The starting design is a 126-residue nanobody that sits against acyl carrier protein, covering a helix and a nearby strand. Every structure and binding effect here is a model prediction, so experiments might show something different.

Target sequence: MSSLPVIQKMLVEEFGLTPEQVQPDSQLDELGVDSLATVEFMFMLEDRFKLKMSGEPVPIKTVGDIAKEVDAAMEKQGISLTDN

Starting design: QVQLVETGGGLVQPGGSLRLSCTASGFTFSNYAMRWVRQAPGKGLEWLSGISDNGDSTTYADSVKGRFTISRDNAKNTLYLQMNSLQPDDTAVYFCAALIFYKEDGYIIFTGSDYWGQGTQVTVSS

In silico complex, binder last:
């Protein structure tokens, strides 16, 4: 189970990007997604998926970094991506 | 002691406006990005808006875009939310929060929100 397709869709919708722009290796700052927007997007993910991100520092640079952290949090908490 | 205190809530008729304030103490307010969230009765937390530490960048949820305006006055250690065209489904407790993150070697290091206010009630009722 992977959050990447959902995250890619959300990035396209929220930031007006194309699917080609939101590849796993794509750097968020190069897409025009600044640090505030990135952090707010992480909180949107917490709300949508009912996740609790850990208090541990999470390094984020690429689209794939977001997906890895979300996947890890979901697996630890037993949460399914098929939920809205 | 770190404190965020929201004020400006109250009862307002549909179509009305309110301006919420969030006053910070006990930390260097100008170093933190800030956000507003709300919790309606029986619902989870809903993110509304965020603002960068110097105020140059703002973000809004679609549900409030065009109606709500986030701003800050770093000289007064105060965050604001101007809420216009209020409707009954805007009824909620509104919270401000400081966003904790930093940059290191091109990475954004995300740690979550570290400081929260206690909330102010906004009720929109005819």
């Amino acid at each position: 189970m992977s959050s990447l397709p959902v995250i890619q869709k959300m990035l396209v919708e929220e930031f007006g990007l194309t699917p080609e722009q939101v590849q796993p290796d794509s750097q968020l700052d190069e897409l025009g997604v600044d640090s505030l927007a990135t952090v707010e997007f992480m909180f949107m993910l917490e709300d949508r998926f009912k996740l609790k991100m850990s208090g541990e520092p999470v390094p984020i640079k690429t689209v794939g970094d977001i997906a890895k952290e979300v996947d890890a949090a979901m697996e630890k908490q037993g949460i399914s991506l098929t939920d809205n | 002691q770190v404190q965020l205190v929201e004020t400006g809530g109250g009862l307002v008729q549909p179509g009305g406006s309110l301006r919420l304030s969030c006053t910070a103490s006990g930390f260097t307010f100008s170093n933190y990005a800030m956000r507003w969230v709300r919790q309606a009765p029986g619902k989870g937390l809903e993110w509304l808006s965020g603002i960068s530490d110097n105020g140059d960048s703002t973000t809004y949820a679609d549900s409030v875009k065009g109606r709500f305006t986030i701003s800050r006055d770093n000289a007064k250690n105060t965050l604001y939310l101007q809420m216009n065209s209020l409707q009954p489904d805007d009824t909620a407790v509104y919270f401000c929060a400081a966003l904790i993150f930093y940059k290191e070697d091109g990475y954004i290091i995300f740690t979550g929100s570290d400081y929260w206010g206690q909330g102010t009630q906004v009720t929109v009722s005819s």

Numbering runs sequentially along each chain, without an antibody numbering scheme. The binder's CDR3 loop supplies most of the interface. Its Leu99 and Phe101 rest on the target helix, while Tyr107 through Phe110 follow the strand, with Ile108 and Phe110 also reaching the helix. Arg35 in CDR1, Ser57 and Thr59 in CDR2, and framework Trp47 add further contacts. Each design is made from, and compared with, the best so far, called the incumbent.

Q: What does Ile108 to Leu do to predicted affinity for the target?

A: Lowers it. In CDR3, Ile108 packs against target Ser35 and Thr38 and shares a backbone hydrogen bond with Ile60. The leucine design has no reliable pose. Since the two side chains are equal in size, the position of the branch may matter.

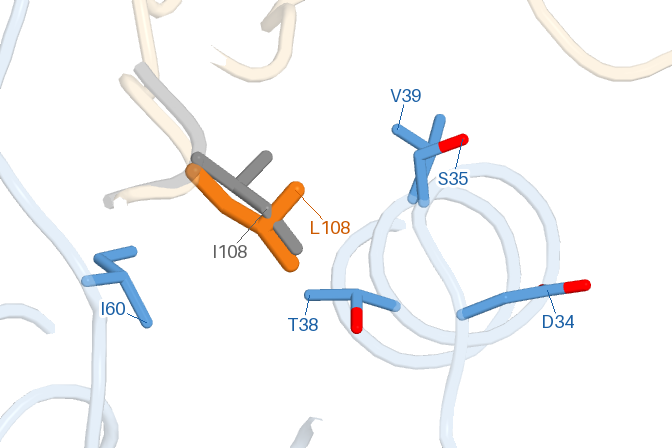
Ile108 to Leu is shown with the old side chain in gray, the new one in orange, and target residues including Ser35, Thr38 and Ile60 in blue. Here and below, any dashes link polar atoms that lie close in one sampled model; some don't hold up in repeat predictions, and the text doesn't count them.

Q: How does predicted affinity change with Ser57 to Lys?

A: It falls. Ser57 in CDR2 hydrogen-bonds to target Asp34. Lysine could in principle pair with that acid, but this design cannot be placed with confidence. A short polar side chain may fit here better than a long charged one.

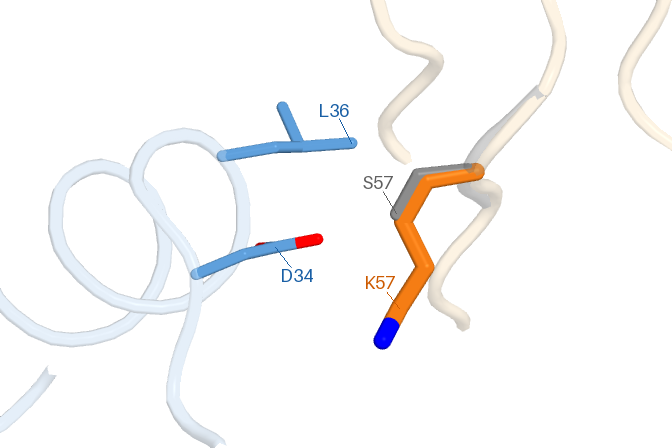
Ser57 to Lys is laid onto the earlier design's pose, beside target Asp34 and Leu36.

Q: Where does the Arg35 to Ile design stand against the incumbent in predicted binding?

A: Behind it. Arg35 in CDR1 lies against target Phe43, and with isoleucine the binding geometry becomes uncertain. Although isoleucine is hydrophobic, it may lack the reach or the charge that arginine brings to this spot.

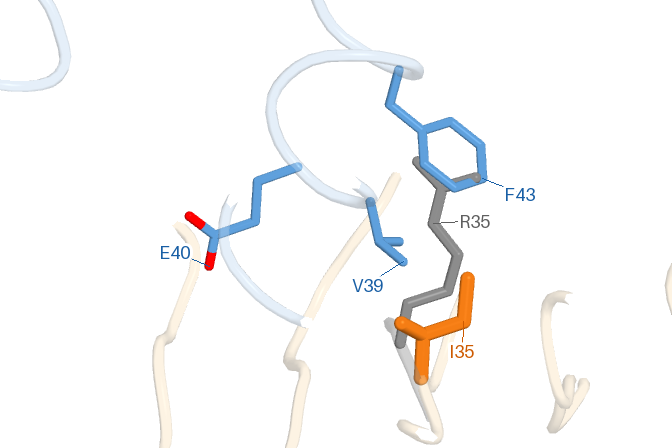
Arg35 to Ile appears with target Val39, Glu40 and Phe43.

Q: Is Ile109 to Met predicted to improve binding?

A: Yes. Both side chains at this CDR3 position rest on target Pro57 and Pro59. Elsewhere, binder Phe110 gains packing against target Val58, and binder Asp62 is no longer close to the like charge of target Glu14. Flexible methionine may let the loop settle better along the strand. Met109 is carried forward in the new incumbent.

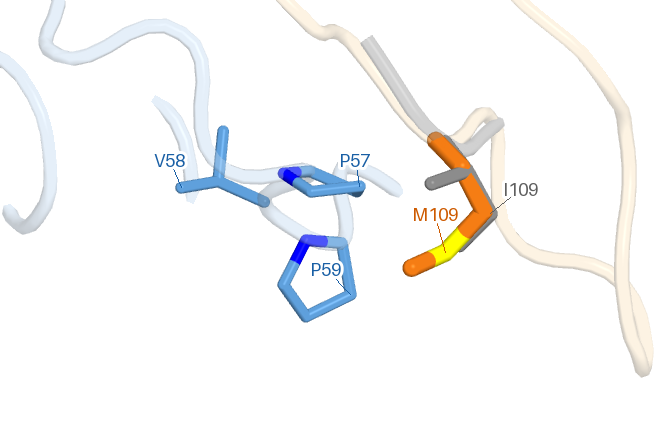
Ile109 to Met is drawn beside target Pro57, Val58 and Pro59.

Q: Say we mutate Ser113 to Gln. Is the prediction a gain, a loss or no real change in binding?

A: A gain. Ser113 in CDR3 only grazes target Phe43, whereas glutamine packs against Gly55 in a target loop. Its extra length probably reaches surface that serine cannot. Gln113 joins Met109 in the incumbent.

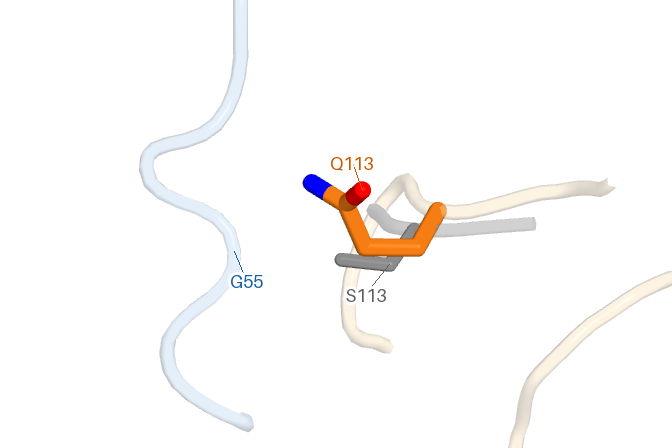
Ser113 to Gln is shown with target Gly55.

Q: Should Ile108 to Glu count as a predicted gain of binding?

A: No, it is predicted to lose a great deal. No dependable pose replaces isoleucine's packing on target Ser35 and Thr38 and its backbone bond to Ile60. Burying a carboxylate is costly without a suitable partner, which may add to the penalty for changing shape here.

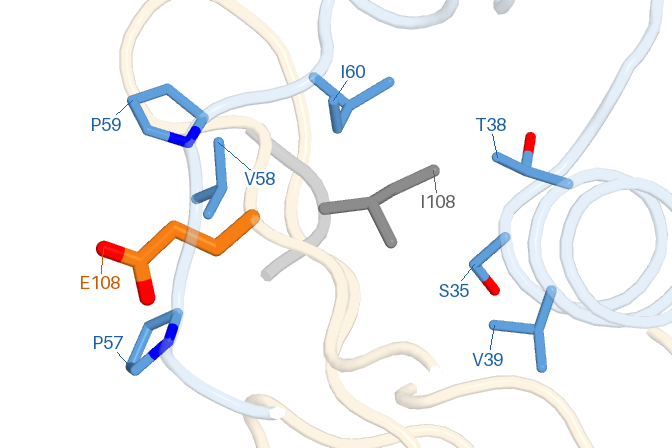
Ile108 to Glu appears among target residues including Ser35, Thr38, Val39 and Ile60.

Q: What does Tyr102 to Val do to computed affinity?

A: Lowers it sharply. Tyr102 in CDR3 leans on target Pro57, while valine makes no lasting contact with the target. Binder Lys103 picks up a contact with target Ser35, but that does not compensate. Aromatic rings stack well on proline, and valine is probably too short to substitute.

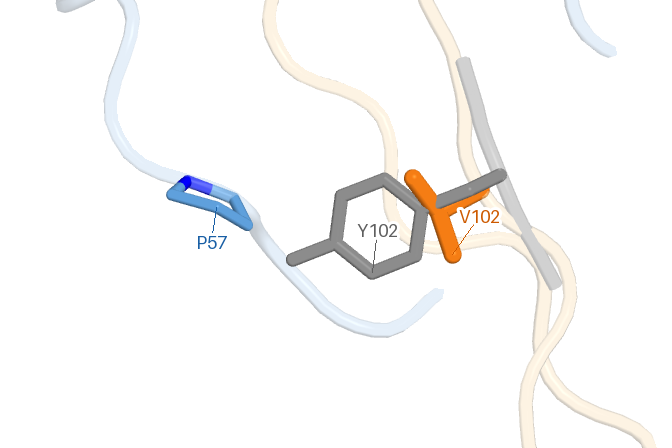
Tyr102 to Val is drawn with target Pro57.

Q: What change in predicted affinity follows from Phe101 to Leu?

A: It falls steeply. The ring of Phe101 in CDR3 covers target Ser35 and Val39, and the leucine design finds no convincing placement. Leucine keeps the hydrophobic character, so the loss suggests that this part of the helix favors a broad, flat partner.

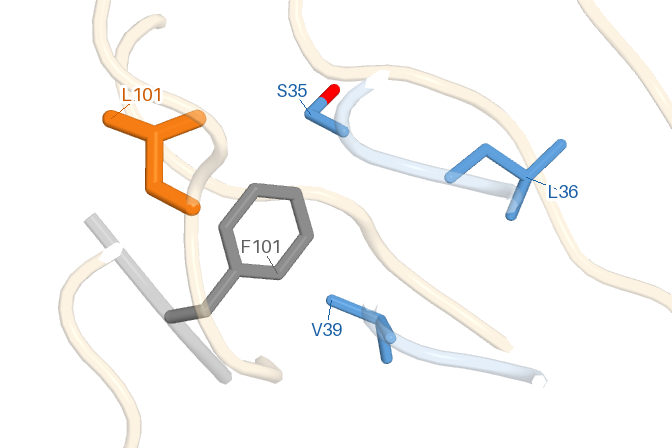
Phe101 to Leu is shown beside target Ser35, Leu36 and Val39.

Q: In modelled binding, where does Gly112 to Phe stand relative to the incumbent?

A: Far behind. Gly112 in CDR3 just brushes target Phe43 and Glu46, and phenylalanine leaves the pose in doubt. There may be no room for a ring, or the loop may need a backbone shape that glycine adopts more easily.

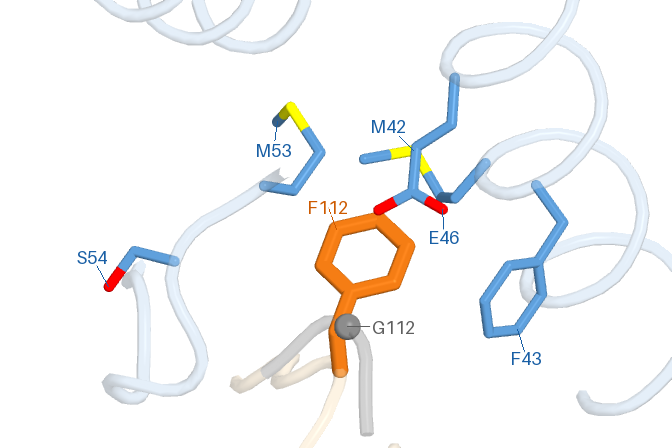
Gly112 to Phe appears with target residues including Met42, Phe43, Glu46 and Met53.

Q: Does Leu99 to Val improve predicted binding?

A: No, it makes it worse. Leu99 in CDR3 touches target Val39 and Phe43, and so does valine. The contacts alone do not explain the loss, though a shorter side chain may fill the space less snugly.

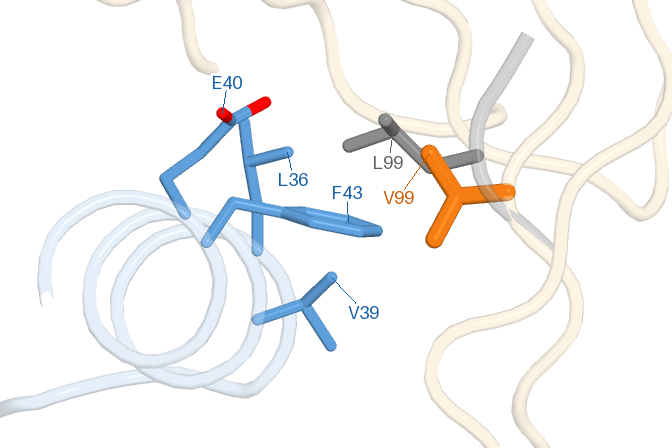
Leu99 to Val is drawn with target Leu36, Val39, Glu40 and Phe43.

Q: Suppose we mutate Ile108 to Gln. Gain, loss or no real change in expected binding?

A: A large loss. Where isoleucine sits against target Ser35 and Thr38, glutamine yields no trustworthy arrangement. Glutamine is neutral, so charge alone is unlikely to explain the earlier glutamate result. The site seems to prefer a compact nonpolar shape.

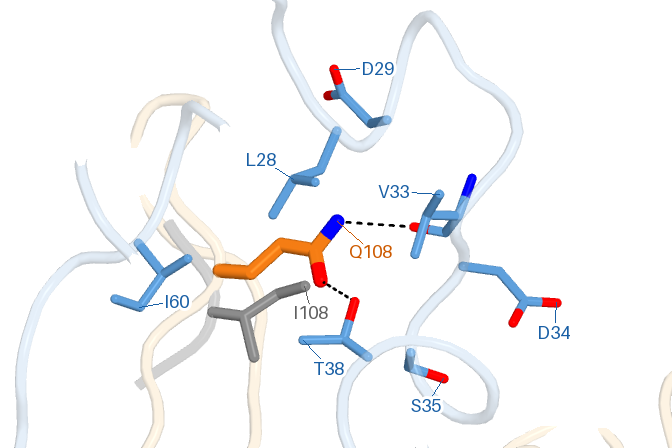
Ile108 to Gln is shown among target residues including Asp34, Ser35, Thr38 and Ile60.

Q: Is Ile108 to Ala a gain-of-binding mutation in the predictions?

A: No, it loses heavily. Alanine removes most of the side chain that meets target Ser35 and Thr38, and the pose is again unresolved. Taken with leucine, glutamate and glutamine, this suggests that isoleucine's bulk and its branch next to the backbone both help hold the loop against the target strand.

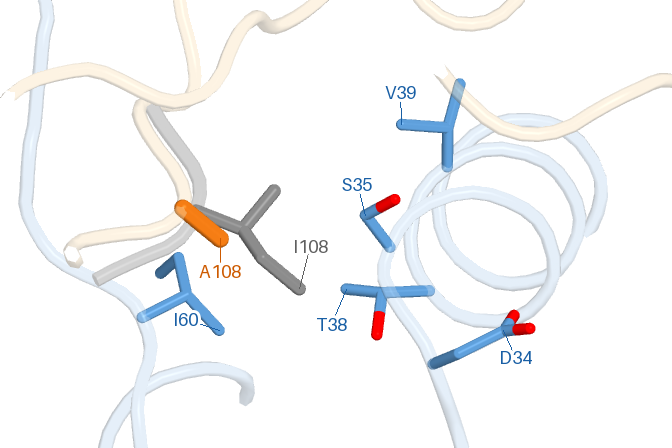
Ile108 to Ala appears with target Asp34, Ser35, Thr38, Val39 and Ile60.

Q: What does Ser57 to Arg do to predicted affinity?

A: Lowers it. Serine's hydrogen bond to target Asp34 gives way to packing and a salt bridge with the same residue. Those contacts look favorable and do not account for the result. As with lysine, the cost of fitting a long charged side chain into this part of CDR2 may outweigh the attraction.

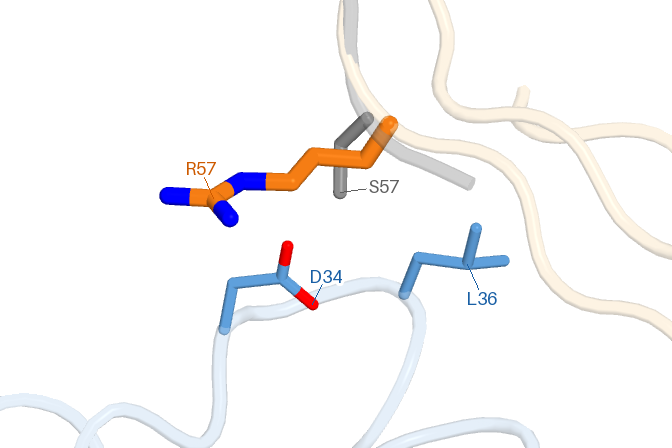
Ser57 to Arg is drawn beside target Asp34 and Leu36.

Q: How does predicted affinity respond to Asp114 to Gln?

A: It rises greatly. This CDR3 position lies against target Phe43 both before and after. Elsewhere, binder Arg35 gains a salt bridge with target Glu40, while binder Thr59 loses its hydrogen bond to that residue. A neutral amide may suit the aromatic ring better, and removing the negative charge may free Arg35 to pair with the target. Gln114 is carried forward with Met109 and Gln113.

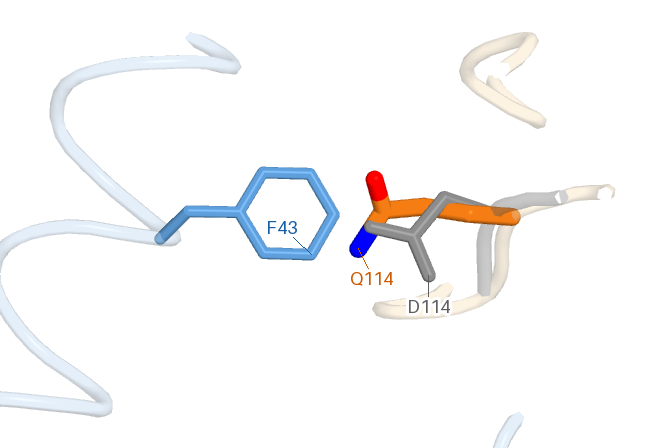
Asp114 to Gln is shown with target Phe43.

Q: Where does the Leu99 to Ala design stand against this incumbent in computed binding?

A: Behind it. Alanine keeps leucine's contact with target Phe43, but the surroundings shift. Binder Arg35 now packs against target Glu40 and binder Thr59 against target Leu36, while binder Phe101 loses its contact with target Ser35. As with valine, a smaller side chain probably leaves this spot underfilled.

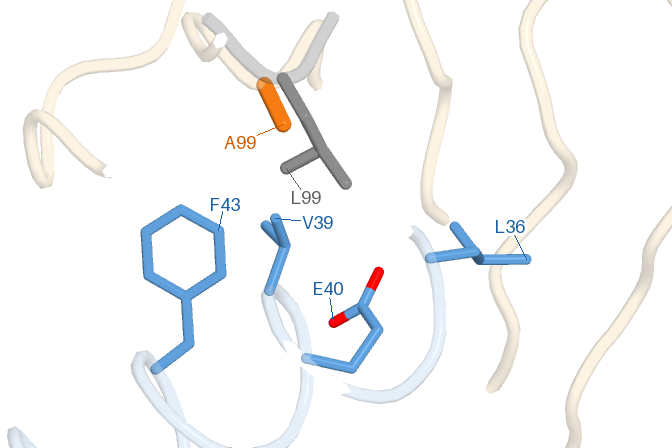
Leu99 to Ala appears beside target Leu36, Val39, Glu40 and Phe43.

Q: Does Phe101 to Met improve modelled binding?

A: No, it makes it much worse. Methionine still reaches target Ser35 and Val39, though binder Tyr107 loses its packing on target Ile60. With both leucine and methionine faring poorly, the rigid aromatic ring looks important, perhaps for bracing CDR3 as well as covering the helix.

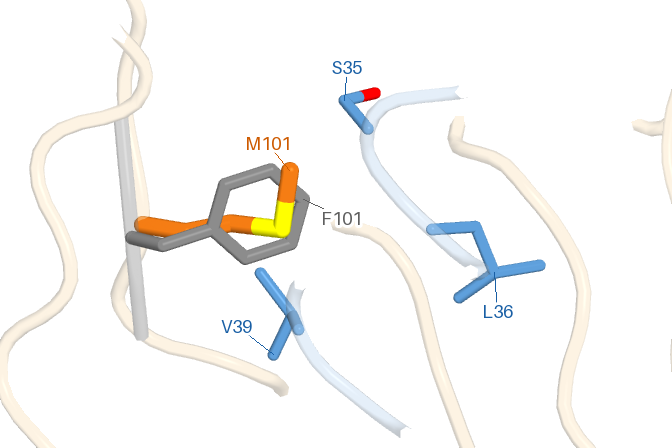
Phe101 to Met is drawn with target Ser35, Leu36 and Val39.

Q: Say we introduce Phe110 to Ile. Is a gain, a loss or no real change in binding predicted?

A: A large loss. Phe110 in CDR3 nestles among target Val39, Met42, Phe43, Met53 and Val58. Isoleucine preserves the backbone hydrogen bond to Val58 but packs only against Val39 and Ile60. It appears too small to fill the hydrophobic pocket between helix and strand.

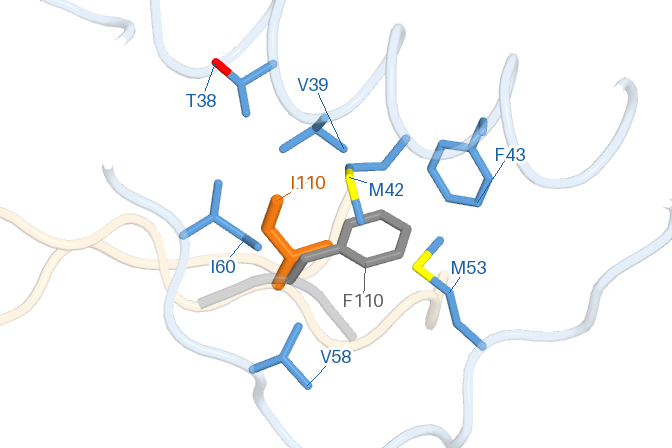
Phe110 to Ile is shown among target residues including Val39, Met42, Phe43, Met53, Val58 and Ile60.

Q: Should Ile51 to Val be considered a gain-of-binding mutation?

A: No, predicted binding is about the same. Either side chain at this CDR2 position only skims target Leu36, so trimming a methyl group probably changes little at the interface. The incumbent keeps Ile51.

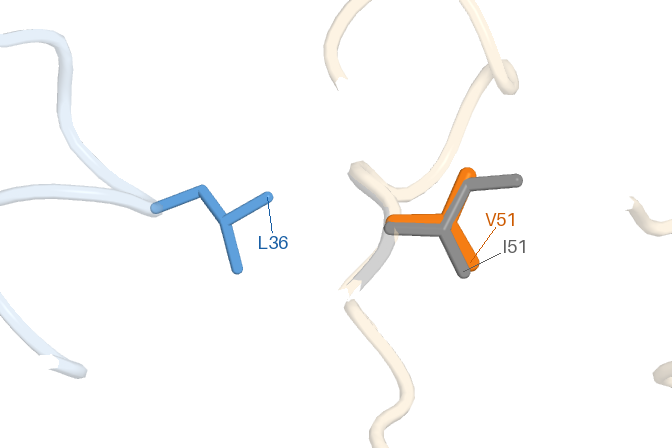
Ile51 to Val appears with target Leu36.

The best design overall carries Ile109 to Met, Ser113 to Gln and Asp114 to Gln. Its predicted binding is far better than that of the starting design, and its interface is modelled with confidence.

Final design: QVQLVETGGGLVQPGGSLRLSCTASGFTFSNYAMRWVRQAPGKGLEWLSGISDNGDSTTYADSVKGRFTISRDNAKNTLYLQMNSLQPDDTAVYFCAALIFYKEDGYIMFTGQQYWGQGTQVTVSS

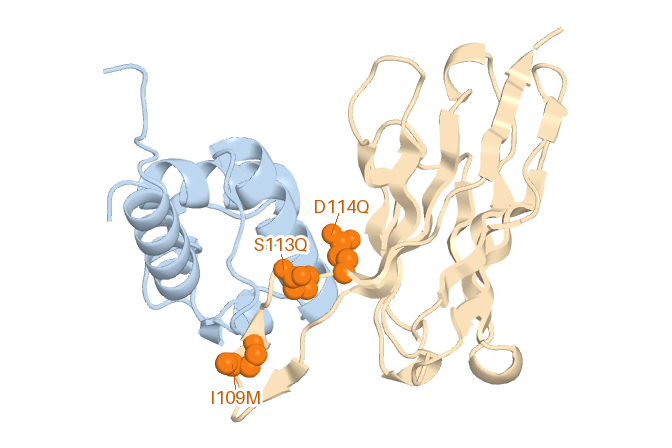
The whole final complex is shown with the target in pale blue, the binder in pale orange, and the side chains that differ from the start as orange spheres.

Against this target, the predictions favor a CDR3 that pairs with the target's backbone and presses well-fitted hydrophobic side chains onto the helix. Binder Ile108, Phe110 and Thr111 make backbone hydrogen bonds to target Ile60, Val58 and Gly55, respectively. Among the side chains tried, aromatic rings do best at binder positions 101, 102 and 110, isoleucine at 108, leucine at 99 and glycine at 112. Methionine is preferred at 109, where it lines the strand together with Tyr107.

Around that core, the predictions favor glutamine at binder position 113 to reach target Gly55, and neutral glutamine over aspartate at 114 beside target Phe43. Binder Arg35 and Trp47 engage target Glu40, and a small serine at 57 serves target Asp34. The predictions argue against shrinking or reshaping the hydrophobic core, putting polar groups at 108, adding a bulky ring at 112, or placing a long positive side chain at 57 simply because an acid lies nearby.